The target was lipoprotein Spr from Bacteroidales, or possibly a single domain of it.

Target sequence: MFGLVYRIYRKAYRTQVSRSSEQLKAQSRKVSKSNLQEGDLVFFSNHRSSKRVGHVGIYLKDRKFIHASTGRGVIISSLDEPYYRKHWICGGRVR

Starting nanobody: QVQLQESGGGLVQPGGSLRLSCAASGTISSDRYMGWYRQAPGKERELVASILSSRLILYAESVEGRFTISRDNVKNTLYLQMNSLKPEDTAMYYCRDFETDSWGQGTQVTVSS

Folding the sequences together gives this model.
């Protein structure tokens, strides 16, 4: 899950980022849904009224993001799916 | 709908090289997100390499520096160049299109002395 994000940022951007979801969010600058660009982080909670980061993905395009699912491996999902709409916290951009 | 066909597997000695190909058919865009997985007997299928754009390429740690993923968008073909092969690379290798969640039939790679 966060291993995917860590490896991509280390390799593609030569940037070491925290493996802690909350520290990774704190390391990034907030980005709104409308300003997301390829490579931006997308943060979700595990519980619909929580602000705690439980899940992270990497934004691609067309409101879609790639992430590691525990049960389904690496998959692409949409920000428009009801689960991800309800669990949305924020986007993030690492400098 | 995308149909995938892998090829290029075989028997090779440790330290050897192989190049896997995955031919895609049907309607396919030049920016498709694709990857290679492998599954050894008795183990779970694991991601080996993925290509999401020219800037977003991911390798499993165990193959980084030895394997290279690439694609030819004109031929609709995904490649995996495998160098410095080790016995632990022995597995069935599968091509996957992430956008349609399509898989190929697999091609066997066996690395033994």
């Amino acid at each position: 899950m966060f291993g995917l994000v860590y490896r991509i940022y280390r390799k593609a951007y030569r940037t070491q980022v925290s493996r802690s979801s909350e520290q990774l969010k704190a390391q990034s600058r907030k980005v709104s849904k409308s300003n997301l660009q390829e490579g931006d982080l997308v943060f979700f909670s595990n519980h619909r009224s929580s602000k705690r980061v439980g899940h992270v993905g990497i934004y691609l395009k067309d409101r879609k993001f790639i992430h590691a699912s525990t049960g389904r491996g690496v998959i692409i999902s949409s920000l428009d799916e009801p689960y991800y709409r309800k669990h949305w916290i924020c986007g993030g951009r690492v400098r | 709908q995308v149909q995938l066909q892998e090829s290029g597997g075989g028997l090779v000695q440790p330290g050897g090289s192989l190049r896997l190909s995955c031919a895609a058919s049907g309607t396919i865009s030049s920016d498709r997100y694709m990857g290679w997985y492998r599954q050894a007997p008795g183990k779970e299928r694991e991601l080996v390499a993925s290509i999401l754009s020219s800037r977003l390429i991911l390798y499993a740690e165990s193959v980084e520096g030895r394997f290279t993923i690439s694609r030819d968008n004109v031929k609709n073909t995904l490649y995996l160049q495998m160098n410095s092969l080790k016995p632990e690379d022995t597995a069935m290798y599968y091509c996957r299109d992430f956008e349609t969640d399509s898989w190929g039939q697999g091609t066997q790679v066996t690395v033994s002395s």

The site spanned a helix, several strands and a loop of the target. Its hydrophobic surface included Ile8 on the helix and Leu60, Ile66, Val74 and Ile76 on the strands, with charges supplied by Lys11, Lys61, Lys64 and the loop residue Glu38, among others. All structures and binding outcomes described here were computed predictions, and none was measured experimentally.

In the starting design, the first reference, the binder's Tyr33, Leu47, Leu52, Leu58 and Phe98 covered that hydrophobic surface. Its Asp31, Arg55 and Glu64 formed salt bridges with the target's Lys61, Glu38 and Lys11, respectively. Every substitution was made in the binder, and a variant was carried forward only if it outranked the current reference.

The first variant changed leucine 52 to serine in CDR2 and phenylalanine 98 to tyrosine in CDR3, and it ranked lower. Leu52 had rested on the target's Ile66, and Phe98 on its Val74 and Ile76. The variant could not be placed reliably. A small polar serine may have left Ile66 poorly covered, but the two effects could not be separated.

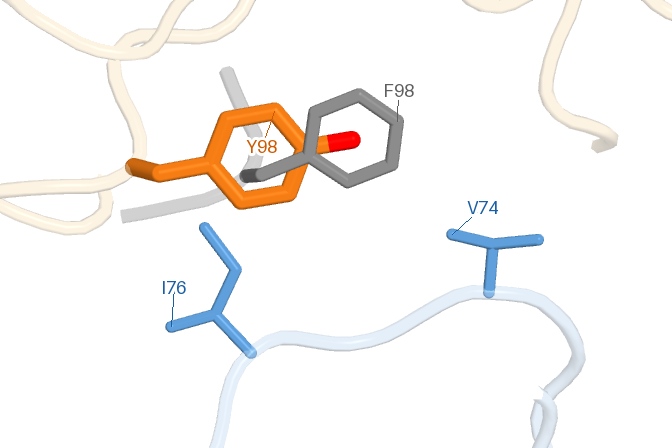
Phenylalanine 98 to tyrosine is shown beside target Val74 and Ile76, with the old side chain gray, the new one orange and target residues blue. Dashes in these pictures mark polar contacts in a single prediction; the description keeps to bonds found in a majority of the models.

Changing serine 29 to proline in CDR1 and glutamate 99 to tyrosine in CDR3 was predicted to improve binding, and both entered the reference. Position 29 made no consistent contact before or after. Tyr99, unlike the glutamate, lay against the target's Lys64, and an aromatic ring can suit the hydrocarbon stem of a lysine. That contact may have helped, as might a stiffer CDR1, even though the binder's Asp31 now sat near the target's similarly charged Asp62.

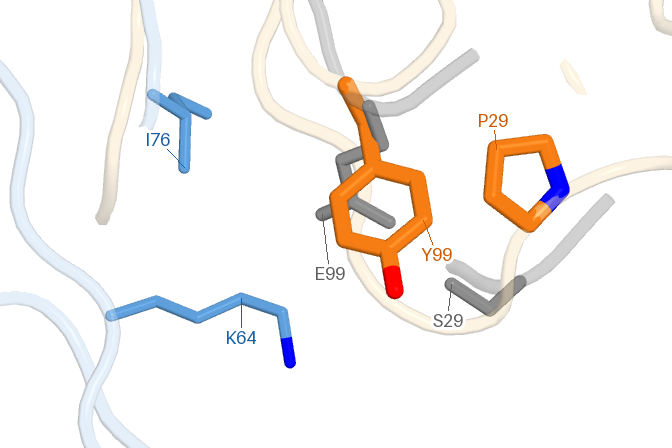
Glutamate 99 to tyrosine and serine 29 to proline are shown with target Lys64 and Ile76.

A CDR2 variant combining serine 53 to threonine with leucine 56 to isoleucine came out behind in the prediction. Thr53 kept the serine's hydrogen bond to the target's Glu38 and added packing against it. Residue 56 moved from the target's Glu38 and Gly39 to its Ile8 and Tyr13. These reasonable-looking contacts did not explain the decline.

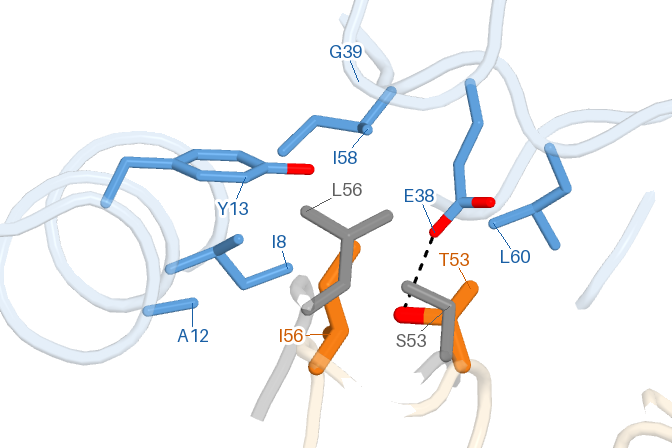
Leucine 56 to isoleucine and serine 53 to threonine are shown with target Ile8, Tyr13, Glu38 and Gly39.

On its own, leucine 56 to isoleucine also scored below the reference. Leu56 had touched the target's Glu38 and Gly39, whereas this variant had no dependable binding geometry. Isoleucine branches closer to the backbone, which may have been awkward in this version of the binder.

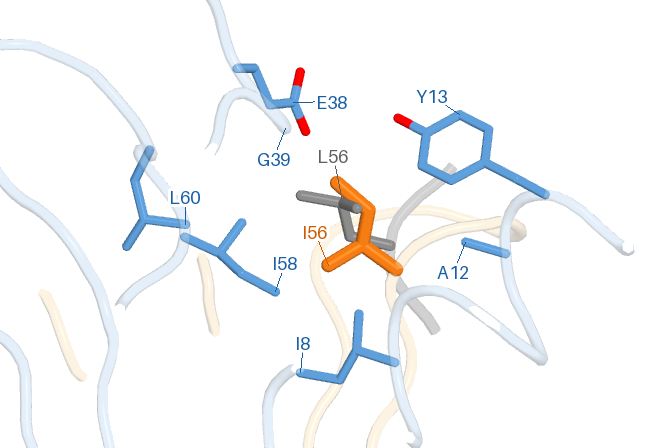
Leucine 56 to isoleucine is shown among target residues including Ile8, Glu38 and Gly39.

Together, aspartate 31 to asparagine in CDR1 and arginine 96 to phenylalanine in CDR3 were predicted to impair binding severely. Asp31 had paired with the target's Lys61, and Arg96 had hydrogen-bonded to the backbone of target Val74. No trustworthy complex emerged. Asparagine lacks the charge and phenylalanine the side-chain donor, so either loss could have outweighed any relief of repulsion from target Asp62.

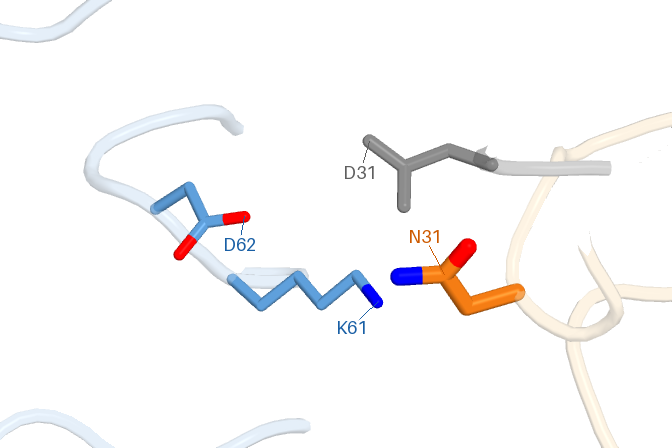
Aspartate 31 to asparagine is overlaid on the earlier design's pose beside target Lys61 and Asp62.

The CDR1 substitution of tyrosine 33 to glutamine ranked far lower. The ring had lain across the target's Leu60 and Ile76, and without it the binder's position became uncertain. A flexible polar amide was probably a poor partner for those aliphatic side chains.

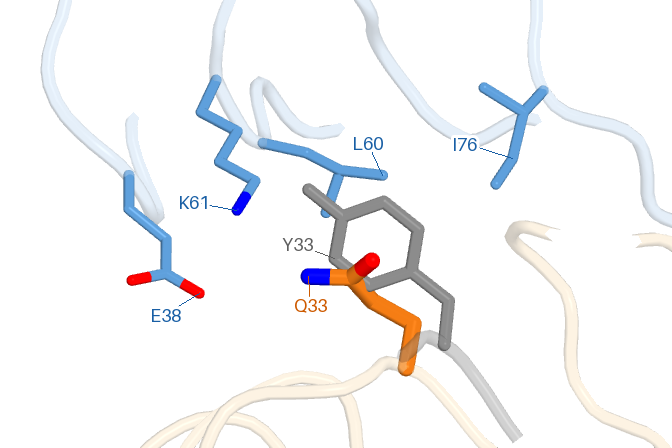
Tyrosine 33 to glutamine is shown with target Glu38, Leu60, Lys61 and Ile76.

Changing leucine 52 to phenylalanine was predicted to stabilize the complex, giving a new reference. Leucine had been touching the target's Leu60 and Ile66, while phenylalanine reached Ile66 and Ile76. The binder's Asp31 also gained a salt bridge to target Lys64. The gain belonged to this single substitution, plausibly because the larger ring fitted the hydrophobic strands more fully.

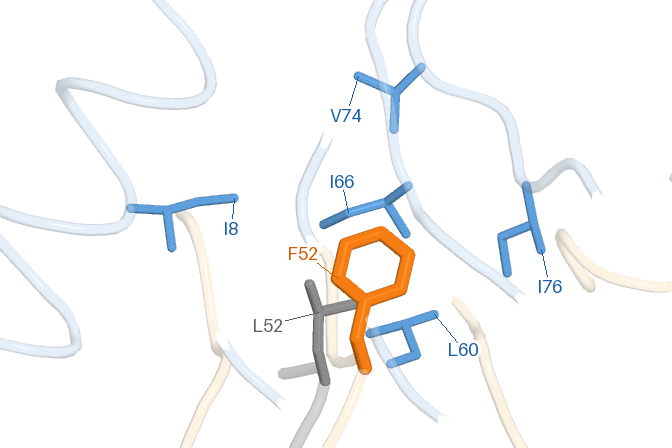
Leucine 52 to phenylalanine is shown with target Ile8, Leu60, Ile66, Val74 and Ile76.

A variant carrying tyrosine 33 to aspartate and tyrosine 99 to alanine scored far below the reference. It removed one ring from the target's Leu60 and Ile76 and another from its Lys64, and it yielded no reliable placement. Lost packing and a charge facing hydrophobic surface were both possible causes.

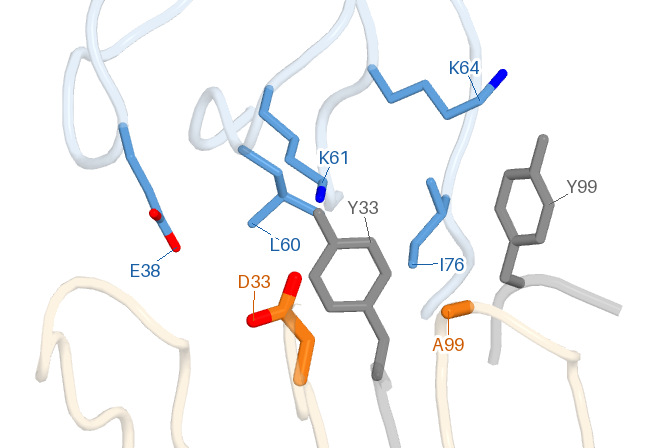
Tyrosine 33 to aspartate and tyrosine 99 to alanine are shown with target Leu60, Lys64 and Ile76.

With serine 53 to lysine, the design came out far behind in the prediction. Serine had hydrogen-bonded to the target's Glu38, so a positive charge might have seemed attractive, yet no convincing arrangement was found. The long lysine may not have fitted where a short hydroxyl side chain did.

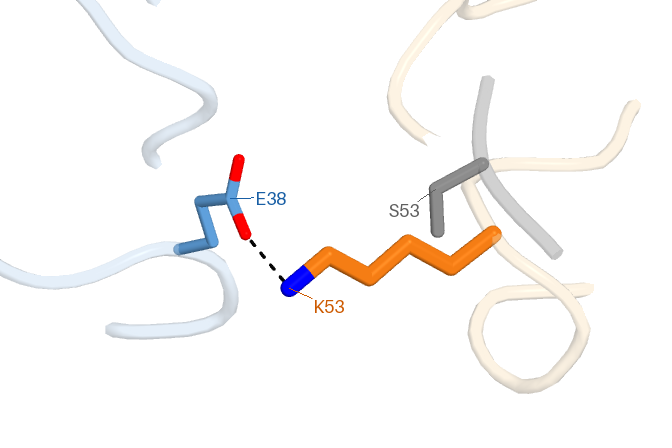
Serine 53 to lysine is shown beside target Glu38.

The substitution of tyrosine 33 to leucine was predicted to destabilize the complex greatly. The model was too uncertain to show whether leucine inherited the ring's contacts with target Leu60 and Ile76. Hydrophobicity alone was apparently insufficient here.

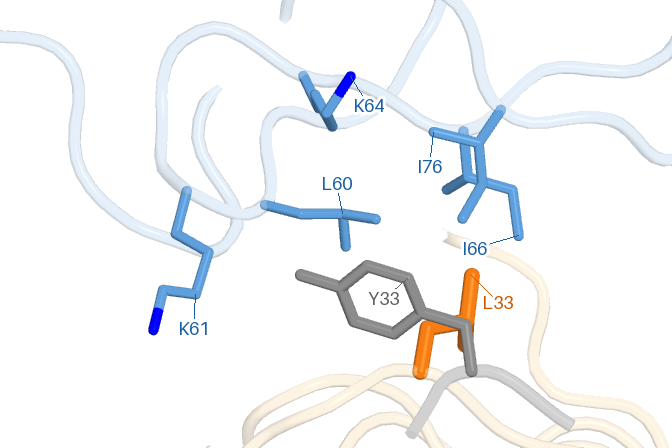
Tyrosine 33 to leucine is shown with target Leu60, Ile66 and Ile76.

Changing tyrosine 33 to threonine likewise ranked far lower. Again, nothing dependable replaced the packing on the target's Leu60 and Ile76. Threonine may have offered neither a suitable surface nor a helpful backbone shape.

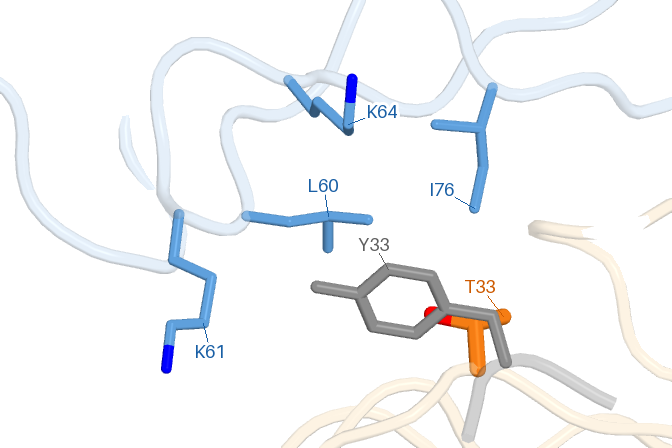
Tyrosine 33 to threonine is shown with target Leu60, Lys61, Lys64 and Ile76.

Pairing leucine 56 to isoleucine with phenylalanine 98 to tyrosine scored above the reference, and both were kept. Leu56 by then touched only the target's Ile8, while Ile56 touched Ile8 and Glu38. Tyr98 preserved the contacts with target Val74 and Ile76, and the binder's Phe52 picked up target Leu60. Both substitutions had appeared in losing variants, so their value probably depended on context, perhaps on each other or on Phe52.

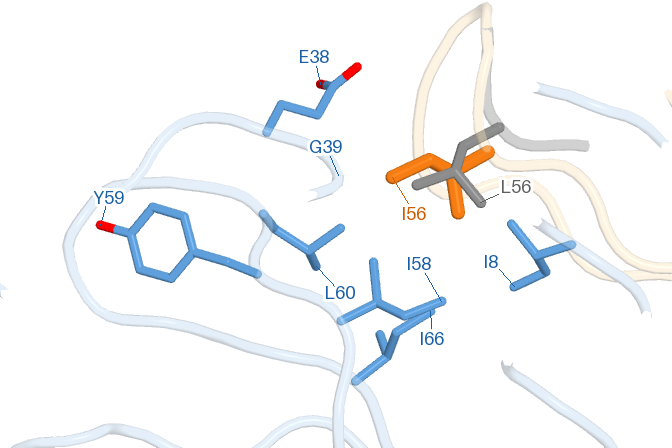
Leucine 56 to isoleucine is shown with target Ile8, Glu38, Leu60 and Ile66.

A variant with tyrosine 33 to proline and serine 54 to proline came out ahead in the prediction and became the reference. Pro33 held on to the target's Ile76 but gave up Leu60, while position 54 in CDR2 had no lasting contact in either form. Elsewhere, the binder's Leu47 regained target Val74, its Tyr99 reached target Ile76, and its Asp31 no longer lay close to target Asp62. An aromatic residue at 33 was therefore dispensable in this setting. Proline restricts the backbone, so one or both substitutions may have settled the loops into a better fit.

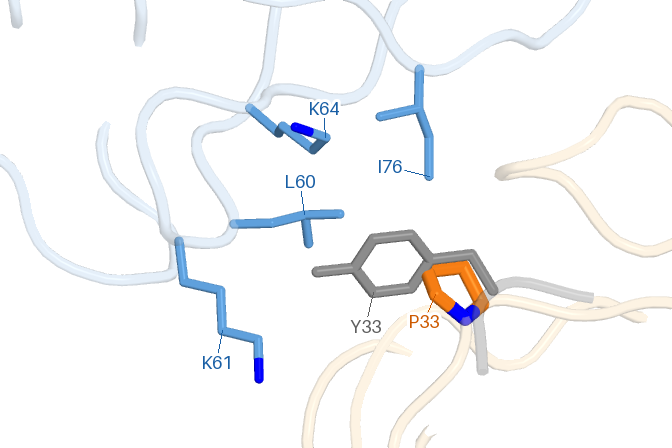
Tyrosine 33 to proline is shown with target Leu60, Lys61, Lys64 and Ile76.

In this new background, serine 53 to lysine was again predicted to impair binding severely. The hydroxyl that bonded to the target's Glu38 was gone, and the binder could not be positioned with confidence. The repeat strengthened the inference that this position needed a short side chain.

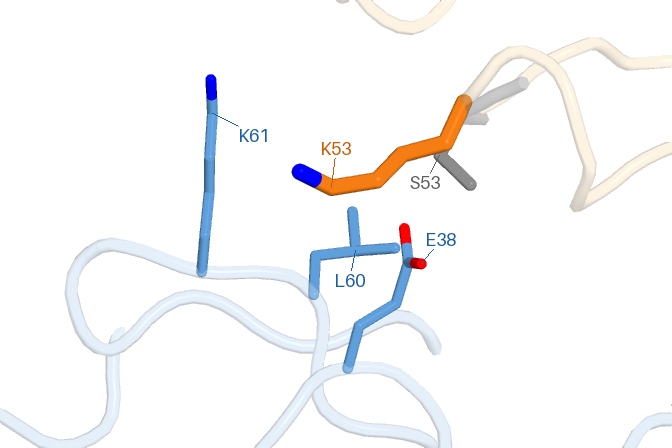
Serine 53 to lysine is overlaid on the earlier design's pose with target Glu38, Leu60 and Lys61.

Combining aspartate 31 to methionine with arginine 55 to aspartate in CDR2 ranked far lower. The original residues had formed salt bridges with the target's Lys61 and Glu38, respectively, and the variant gave no credible complex. Losing both pairs probably hurt, and Asp55 may also have repelled target Glu38.

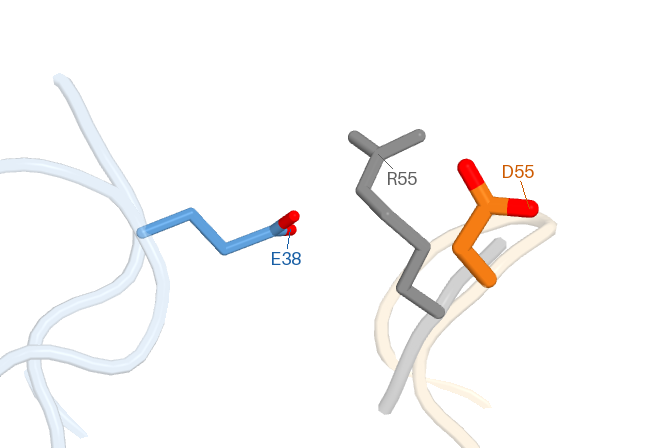
Arginine 55 to aspartate is overlaid on the earlier design's pose beside target Glu38.

Changing serine 53 to threonine and threonine 100 to serine left the prediction about level, so the reference stood. Thr53 retained the hydrogen bond to the target's Glu38 and also leaned against it, while position 100 in CDR3 made no consistent contact either way. Threonine appeared to be an acceptable stand-in for serine here.

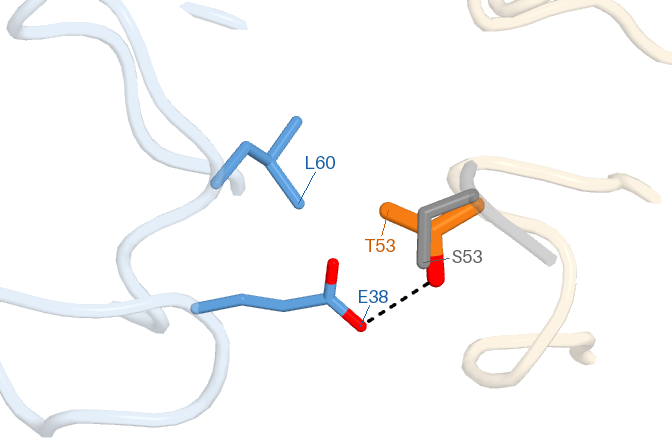
Serine 53 to threonine is shown with target Glu38 and Leu60.

The best design was thus the variant that introduced Pro33 and Pro54, which also carried Pro29, Phe52, Ile56, Tyr98 and Tyr99. It ranked far higher than the start, although its predicted interface was only moderately confident.

Final nanobody: QVQLQESGGGLVQPGGSLRLSCAASGTIPSDRPMGWYRQAPGKERELVASIFSPRIILYAESVEGRFTISRDNVKNTLYLQMNSLKPEDTAMYYCRDYYTDSWGQGTQVTVSS

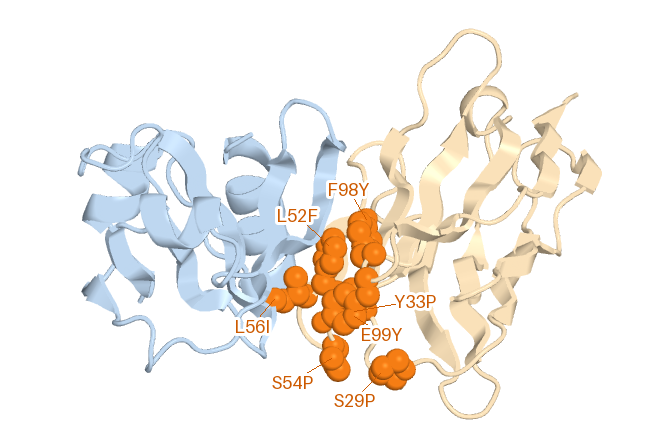
The whole final complex is shown with the target pale blue, the binder pale orange and side chains that differ from the start as orange spheres.

Overall, the predictions favored a binder that covered the target's hydrophobic strands with rings: Phe52 against Leu60, Ile66 and Val74, Tyr98 against Val74 and Ile76, and Tyr99 against Lys64 and Ile76. The binder's aliphatic Leu47 added cover on target Val74, as did Ile56 and Leu58 on target Ile8, though isoleucine at 56 was favored only in one combination. Binder position 33, facing target Ile76, accepted tyrosine, or proline when accompanied by Pro54.

Around that core, the predictions favored an acid at binder position 31 for target Lys61, a short hydroxyl side chain at 53 and arginine at 55 for target Glu38, and a hydrogen-bond donor at 96 for the backbone of target Val74. The evidence for 31, 55 and 96 came only from paired substitutions. The framework's Glu61 and Glu64 paired with target Arg10 and Lys11 but were never varied. The changes to avoid, by these predictions, were lysine at 53, glutamine, leucine, threonine or probably aspartate at 33, and combinations that stripped away the charged contacts or put a small polar residue at 52.